Mutations at the interface of a minibinder for a YgjP-like metallopeptidase

Target, the YgjP-like metallopeptidase domain-containing protein from Thauera phenylacetica: MRVVPARAARWRGAADGGEELLLPAGVDPQRVLVRALRARALAWYRGRVEEYCHRLGVAVPPVSLSSAATRWGSCSTRSGIRLHWRLIHLEPALIDYVVAHEVAHLAEMNHSPRFWGVVERLYPDWRAARAALRCAAATLPVIATAASDRGRFAGED

Starting design, a minibinder of 75 residues: QREREASIRLRREGDSVIARIRDADGTEETYRLPAEIGDPFFDALKAVARASGGSASIAELIRELERRLERLPPQ

Here is the predicted structure of the unmutated complex.
């Protein structure tokens, strides 16, 4: 068998009936996966922001990704909405809550009763989602390890 | 030979795609991707492999992955 040069990726069938992409030496497969996840996350978040902005009746702001250690999202009049790329690992309903929260800041910058009124209009079950999000933050998935993903990946064991 | 090659293995399982990553030292990690994310990822990897005739640069691979994953509308 001839070794493919270090910069070439190769495709083959896997023994378990799946498909396998062989990456050249020096390529970190985790970084390839993270690049893909970030691209999908951004596309997903843009669509959800657009939807909630439409519901609220406001212009759609710029949307970008964040990797900030301490928050899932932010909103500013200058930069628009920033959303953590790792939100993509959460249930879609929790992603929607974070989006609704940041979109509500387009109408009310402070966490006032008016702000929470906007959040409730956009996402009625927000209190439960906020509590669930706090729990999820304690178990934030690390791309290098999926051990916290109960059961489904273990099905290959 | 195989120990120096890293890999990404994809397999459909129910409504998910299982991605198993093996790095060059043999360490494996597994990710479960919902179909909305996993199917485009699977398709992008296959398209790159097919377009390359089985060989593609890493820059081209990444570009095509990003292109395909960015084109799918969220729901």
């Amino acid at each position: 068998m001839r070794v493919v040069p270090a910069r070439a990726a190769r495709w083959r069938g896997a023994a378990d009936g799946g498909e396998e992409l062989l990456l050249p030496a020096g390529v970190d497969p985790q970084r390839v996966l993270v690049r893909a996840l970030r691209a999908r996350a951004l596309a997903w978040y843009r669509g959800r922001v657009e939807e909630y902005c439409h519901r609220l009746g406001v212009a759609v702001p710029p949307v970008s990704l964040s990797s900030a250690a301490t928050r899932w999202g932010s909103c500013s009049t200058r930069s628009g909405i920033r959303l953590h790329w790792r939100l993509i690992h959460l249930e879609p309903a929790l992603i929607d809550y974070v989006v609704a929260h940041e979109v509500a800041h387009l109408a009310e910058m402070n966490h006032s009763p008016r702000f929470w009124g906007v959040v409730e209009r956009l996402y009625p079950d927000w209190r439960a989602a906020r509590a669930a999000l706090r729990c999820a933050a304690a178990t934030l998935p690390v791309i290098a390890t999926a051990a916290s993903d109960r059961g489904r990946f273990a099905g290959e064991d | 030979q195989r120990e120096r090659e890293a890999s990404i293995r994809l397999r459909r399982e129910g409504d998910s795609v299982i991605a198993r990553i093996r790095d060059a030292d043999g360490t494996e990690e597994t990710y479960r991707l919902p179909a909305e994310i996993g199917d485009p990822f699977f398709d992008a990897l296959k398209a790159v492999a097919r377009a390359s005739g089985g060989s593609a640069s890493i820059a081209e691979l990444i570009r095509e992955l990003e292109r395909r994953l960015e084109r799918l509308p969220p729901q």

All structures and outcomes described here were computed, with each comparison resting on how a predicted interface was rated, and none was confirmed by experiment.

The site combined the edge of a target sheet with a neighbouring helical face. In the starting model, the binder's first strand paired with that edge through backbone hydrogen bonds to target Glu19, Leu21 and Leu23. The binder's first helix covered target Trp11, and both of its helices met the target helix that carries Leu33, Arg35, Ala36 and Arg40. Beyond that helix lay target Ile88 and His89. Every mutation below was made in the binder.

The Ala6Phe mutant performed on a par with the starting design in silico and was not kept. Like alanine, phenylalanine at this first-strand position hydrogen-bonded through its backbone to target Leu23 and rested against target Pro29. The ring found no additional partner, which may be why its size brought no benefit.

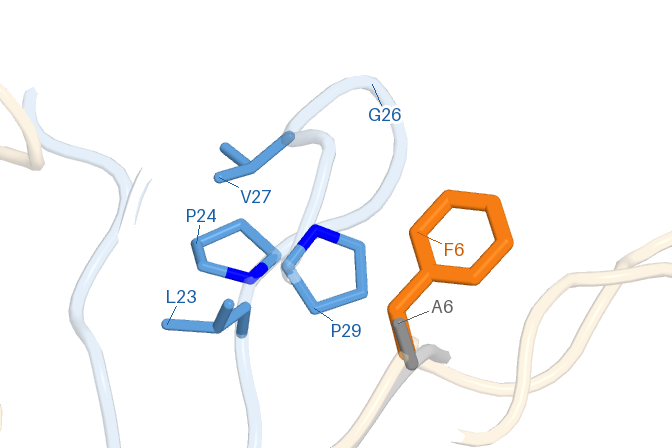
Ala6Phe, with the old side chain in gray, the new one in orange, and target residues including Leu23, Val27 and Pro29 in blue. Only one of the repeated predictions is pictured each time, with dashes for its possible hydrogen bonds; the text follows the consensus of the predictions, so the two can differ.

Lys46Arg and Ser57Gly together outperformed the starting design in silico, and both were carried forward. On the first helix, Lys46 had leaned on target Trp11, whereas arginine formed a salt bridge with target Glu19. Position 57, in a loop, only grazed the target around Arg7 as either serine or glycine. Arginine's long reach and its ability to pair with a carboxylate offer a plausible explanation, but the mutations were not tested separately.

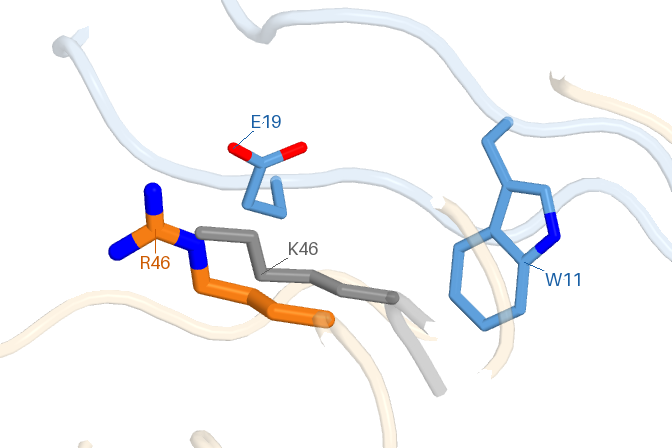
Lys46Arg beside target Trp11 and Glu19.

Tyr31Phe underperformed the best design so far in silico and was dropped. The third-strand ring stayed against target Leu33 and added contact with Gln30, so its own contacts did not explain the loss. The missing hydroxyl may have been useful among polar neighbours such as target Gln30 and His89.

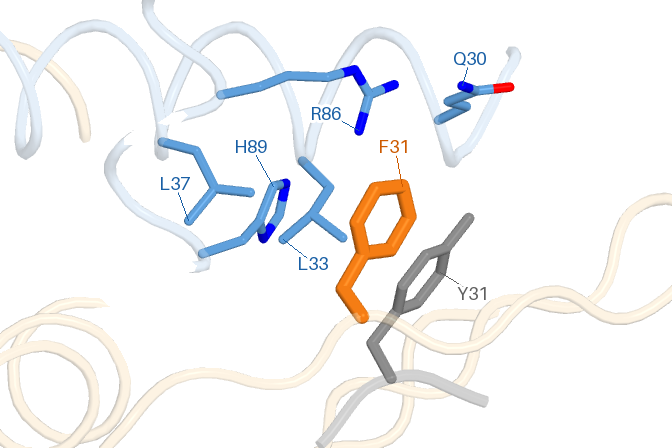
Tyr31Phe among target Gln30, Leu33, Leu37, Arg86 and His89.

With Ile62Lys, the design underperformed in silico. The second-helix isoleucine had fitted against target Val32 and Arg35, and lysine retained only Arg35. The mutation probably gave up useful hydrophobic contact while placing one positive charge beside another. Ile62 stayed.

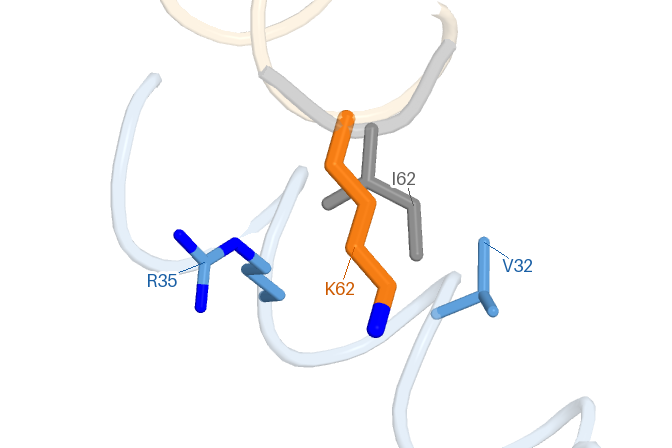
Ile62Lys next to target Val32 and Arg35.

A mutant combining Arg2Glu and Glu66Gln underperformed in silico and was set aside. Position 2 had no stable contact with the target in either form. On the second helix, Glu66 had made a salt bridge with target Arg35 and touched Ala39, while glutamine instead hydrogen-bonded to the Arg35 backbone. Loss of the charge pair is the likelier cause, although it was not isolated.

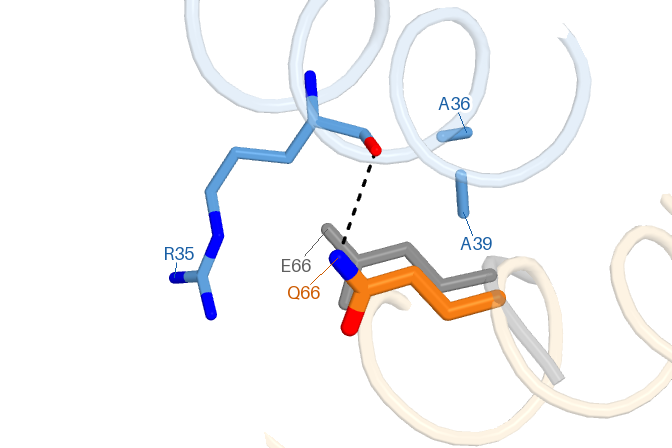
Glu66Gln with target Arg35, Ala36 and Ala39.

Ala6Trp underperformed by a wide margin in silico and was rejected. Alanine had sat against target Pro29 with its backbone paired to Leu23, but the mutant could not be placed reliably on the target. The bulky indole may have disrupted this end of the strand pairing, though there were no dependable contacts to confirm it.

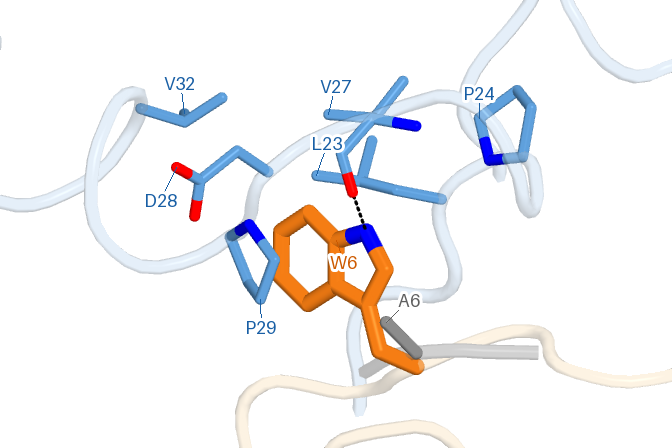
Ala6Trp near target Leu23, Val27, Pro29 and Val32.

Ala6Phe, now tried alongside the retained Arg46 and Gly57, underperformed the best design so far in silico and was not adopted. Its contacts with target Leu23 and Pro29 persisted. Elsewhere, the third strand gained contacts around target His89, while binder Gly54 lost a backbone hydrogen bond to target Trp11 and binder Ile58 lost its packing against target Arg7. The ring may have shifted how the whole binder sat, at a cost that depended on the surrounding sequence.

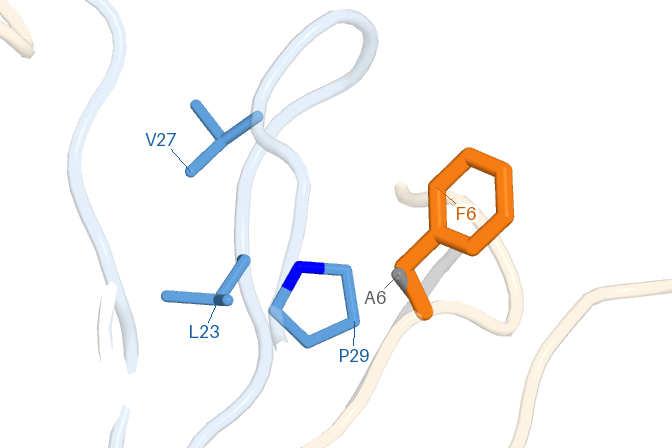
Ala6Phe alongside target Leu23, Val27 and Pro29.

The Ile21Thr mutant outperformed in silico and became the best design so far. On the second strand, threonine preserved isoleucine's contacts with target Pro29 and Gln30 and added Leu33. The third strand also engaged further: binder Arg32 made a backbone hydrogen bond to target His89, binder Leu33 met target Ile88, and binder Pro34 met target Pro92. A smaller side chain that still suits a strand may have let the sheet settle closer.

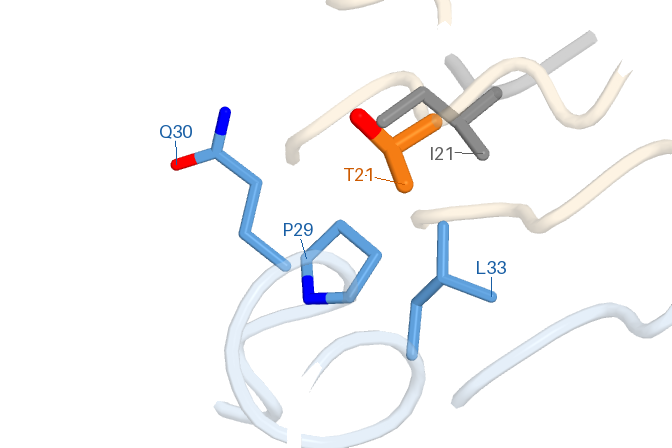
Ile21Thr with target Pro29, Gln30 and Leu33.

Placed in the Thr21 design, Ala6Phe underperformed in silico, so alanine remained. This time the ring reached target Ala25, Gly26 and Val27 as well as Pro29, and the backbone bond to Leu23 held. Binder Glu5 lost its salt bridge with target Arg10, although binder Arg22 gained one with target Glu20. Touching more of the target did not make a better predicted interface.

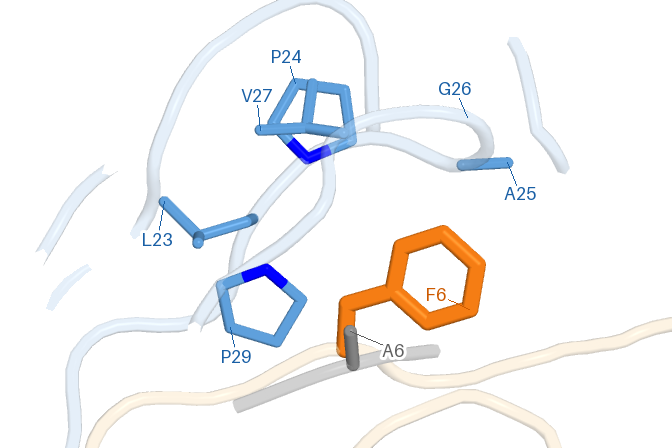
Ala6Phe beside target Leu23 through Val27 and Pro29.

Pro34Ile underperformed severely in silico and was discarded. The third-strand proline had lain against target Glu91 and Pro92, and isoleucine kept only Pro92. Binder Tyr31 and Arg32 also lost contacts with target His89, and binder Leu33 parted from target Ile88. Losses along the whole stretch suggest that proline's constrained backbone had held its neighbours in position.

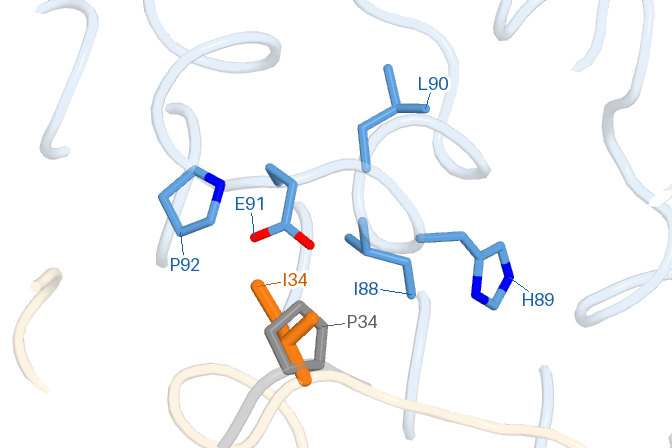
Pro34Ile by the target segment from Ile88 to Pro92.

The Leu33Phe mutant underperformed in silico, leaving leucine in place. Binder Leu33, on the third strand, had spanned target Leu37 and Ile88, whereas phenylalanine reached only Leu37. Binder Phe41 and Leu65 also lost contacts with the target helix. The rigid ring probably fitted this hydrophobic space less well than a branched aliphatic chain.

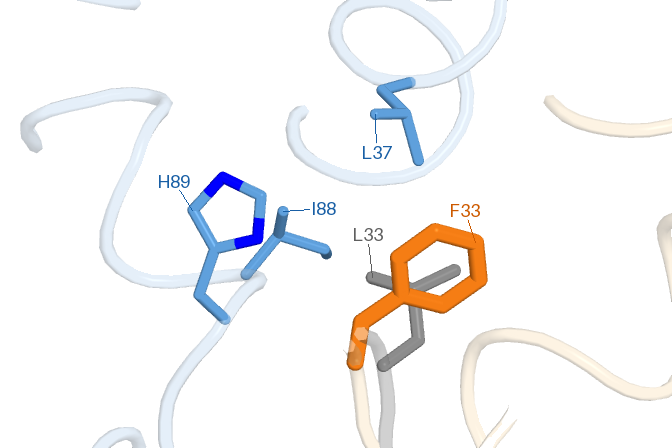
Leu33Phe among target Leu37, Ile88 and His89.

Ala6Leu paired with Glu66Asn greatly underperformed in silico, and neither was kept. Leucine preserved alanine's contacts and added target Ala25, while the salt bridge from binder Glu5 moved from target Arg10 to Arg12. Asparagine, shorter than glutamate and uncharged, lost the bridge to target Arg35 and scarcely reached it or Ala39. Either mutation, or both, could account for the decline.

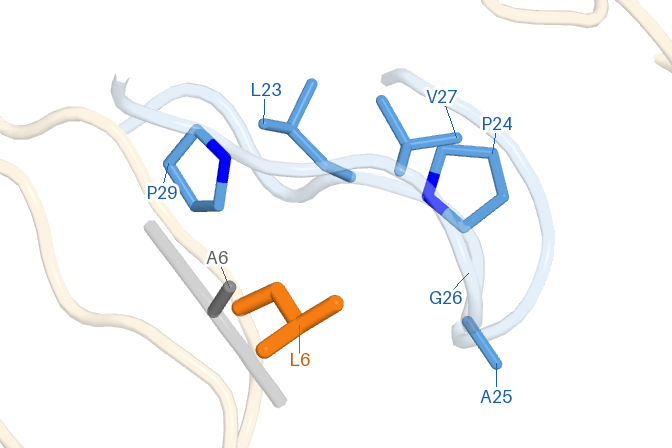
Ala6Leu near target Leu23, Ala25 and Pro29.

Ile58Val outperformed the best design so far in silico and was carried forward. At the start of the second helix, isoleucine had made a backbone hydrogen bond with target Arg7. Valine instead nestled against target Leu23, Pro24 and Val27. Salt bridges also appeared between binder Arg9 and target Asp16 and between binder Arg32 and target Glu91. The shorter side chain may have seated the helix more comfortably on this nonpolar patch.

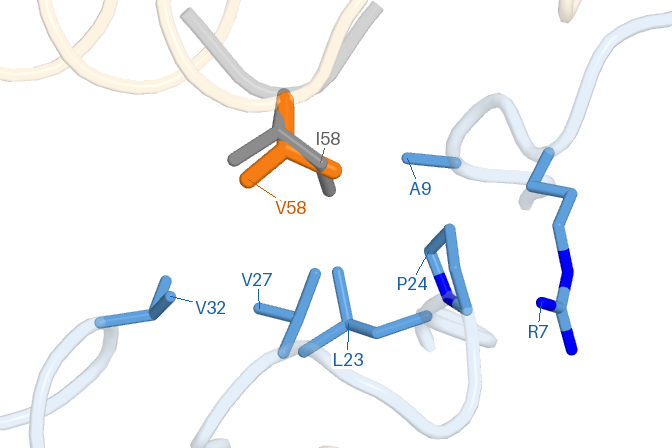
Ile58Val with target residues including Arg7, Leu23, Pro24 and Val27.

Introducing Ile8Glu and Leu33Glu gave a mutant that underperformed drastically in silico and was abandoned. On the first strand, Ile8 had been surrounded by target Leu21, Leu23, Pro29, Val32 and Leu33, while binder Leu33 had contacted target Leu37 and Ile88. No trustworthy bound arrangement emerged for the mutant. Burying carboxylates in hydrophobic surroundings is expected to be costly, but the share of each mutation is unknown.

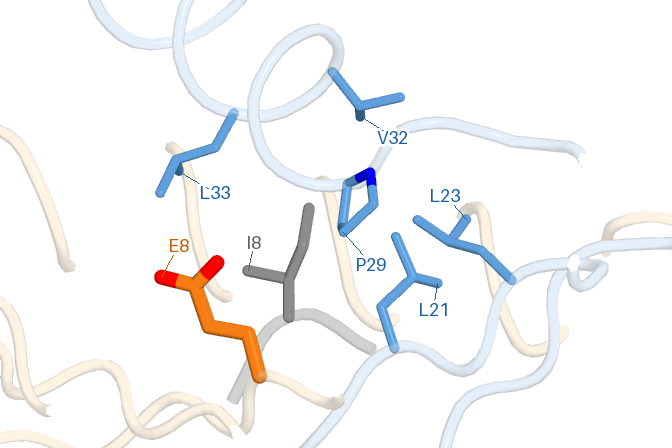
Ile8Glu, laid onto the earlier design's pose, among target Leu21, Leu23, Pro29, Val32 and Leu33.

Leu45Phe roughly matched the best design so far in silico, and leucine was retained. On the first helix, phenylalanine maintained the contact with target Trp11 and extended to Leu21. Binder Val48 gained contact with that tryptophan as Phe42 and Arg46 lost theirs, so the gains and losses may have cancelled.

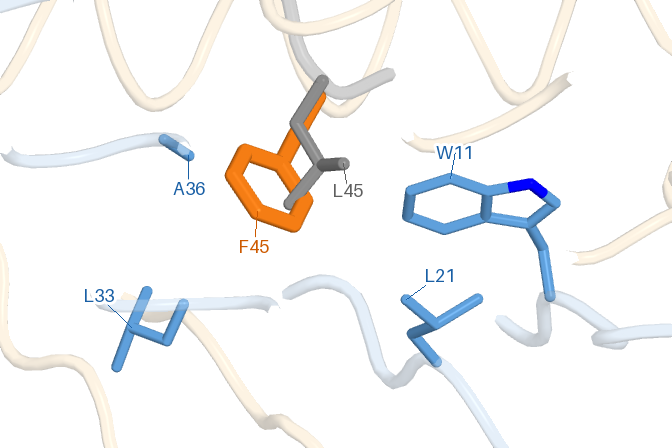
Leu45Phe with target Trp11, Leu21, Leu33 and Ala36.

Together, Ile37Leu and Ser55Leu underperformed heavily in silico and went no further. At position 37 on the first helix, leucine still touched target Trp44 and Ile88 and kept the backbone hydrogen bond to Arg40, but no longer packed against that arginine. Loop position 55 only skimmed the target near Ala8 before and after. The bridge from binder Arg32 to target Glu91 also disappeared. Altered branching at position 37 may have mattered, though so may a hydrophobic residue in the loop.

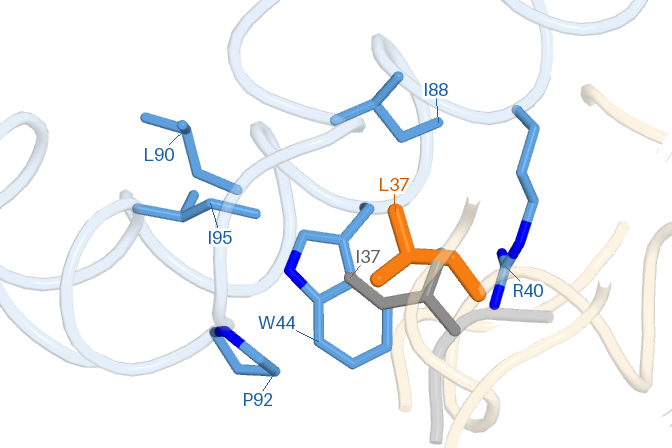
Ile37Leu near target Arg40, Trp44 and Ile88.

The mutant carrying Glu29Gln and Arg46Lys underperformed in silico and was not retained. Position 29, on the third strand, had only marginal contact with target Gln30 either way. Lysine at position 46 still touched target Glu19 but lacked arginine's salt bridge to it and its contact with Trp11. This agreed with the earlier gain when arginine came in, although a second mutation accompanied it on both occasions.

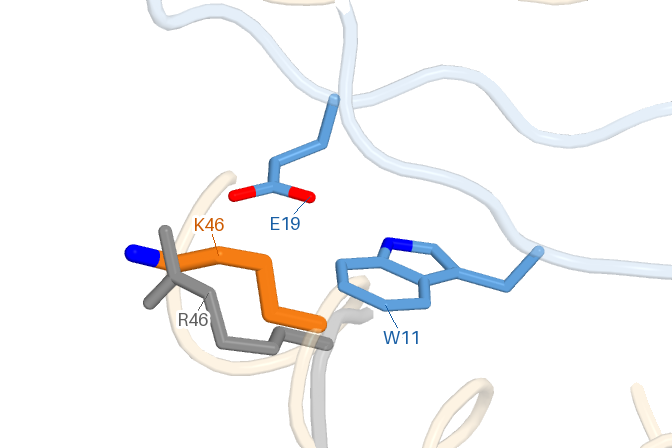
Arg46Lys beside target Trp11 and Glu19.

Ala6Leu combined with Arg11Tyr underperformed by a large margin in silico and was rejected. Leucine kept the strand pairing and the contact with target Pro29, adding packing against Leu23 and Ala25. Further along the strand, Arg11 had rested on target Gly18, which tyrosine hardly reached. As in the other Ala6Leu mutant, binder Asp23 lost contact with target Pro29, hinting at displacement by the leucine, though that mutation was never tested alone.

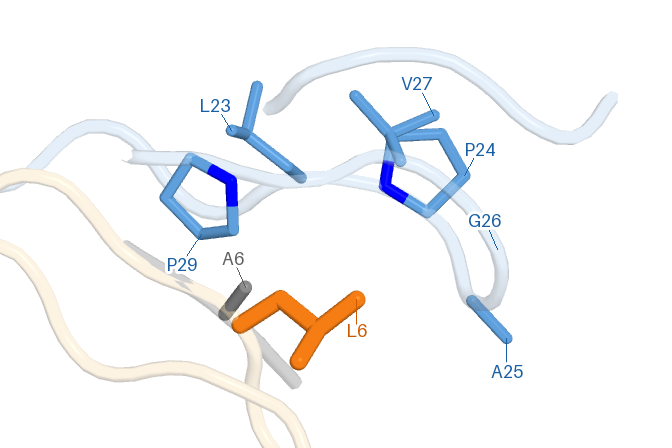
Ala6Leu alongside target Leu23 through Val27 and Pro29.

The best design overall carried Ile21Thr, Lys46Arg, Ser57Gly and Ile58Val. It far outperformed the starting design in silico, and its interface was predicted with confidence.

Final sequence: QREREASIRLRREGDSVIARTRDADGTEETYRLPAEIGDPFFDALRAVARASGGSAGVAELIRELERRLERLPPQ

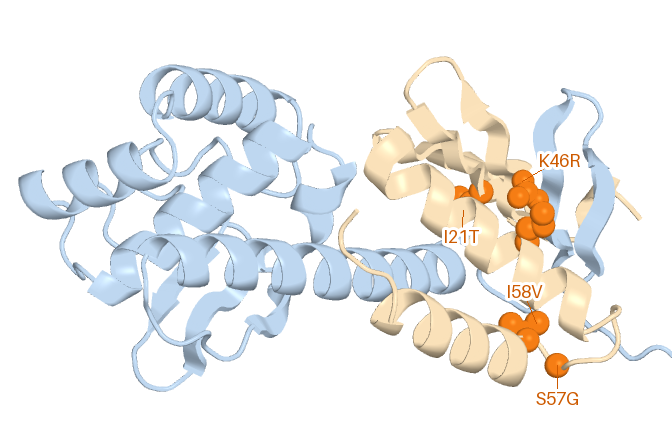
The whole final complex, with the target in pale blue, the binder in pale orange and the side chains that differ from the start as orange spheres.

The predictions favored a binder that paired with the target's sheet edge through the backbones of positions 6, 8 and 10 and covered the adjoining surface with hydrophobic side chains. Binder Ile8 sat between the target's sheet and helix, and binder Phe42, Leu45 and Ala49 covered target Trp11, with phenylalanine also tolerated at 45. Binder Phe41, Ile62, Leu65 and Leu69 lined the target helix. Toward target Ile88 and His89, the preferred binder residues were Tyr31, Leu33 and Pro34, with Ile37 alongside. Compact branched side chains were favored at 21 (threonine) and 58 (valine). Binder Arg46 opposite target Glu19 and binder Glu66 opposite target Arg35 supplied matching charges, though the support for both came from paired mutations.

The predictions argued against enlarging binder Ala6, where bulk was neutral at best, and against removing the Tyr31 hydroxyl, putting phenylalanine at 33 or giving up the proline at 34. They also disfavored charge at hydrophobic positions, whether lysine at 62 or glutamates at 8 and 33 together.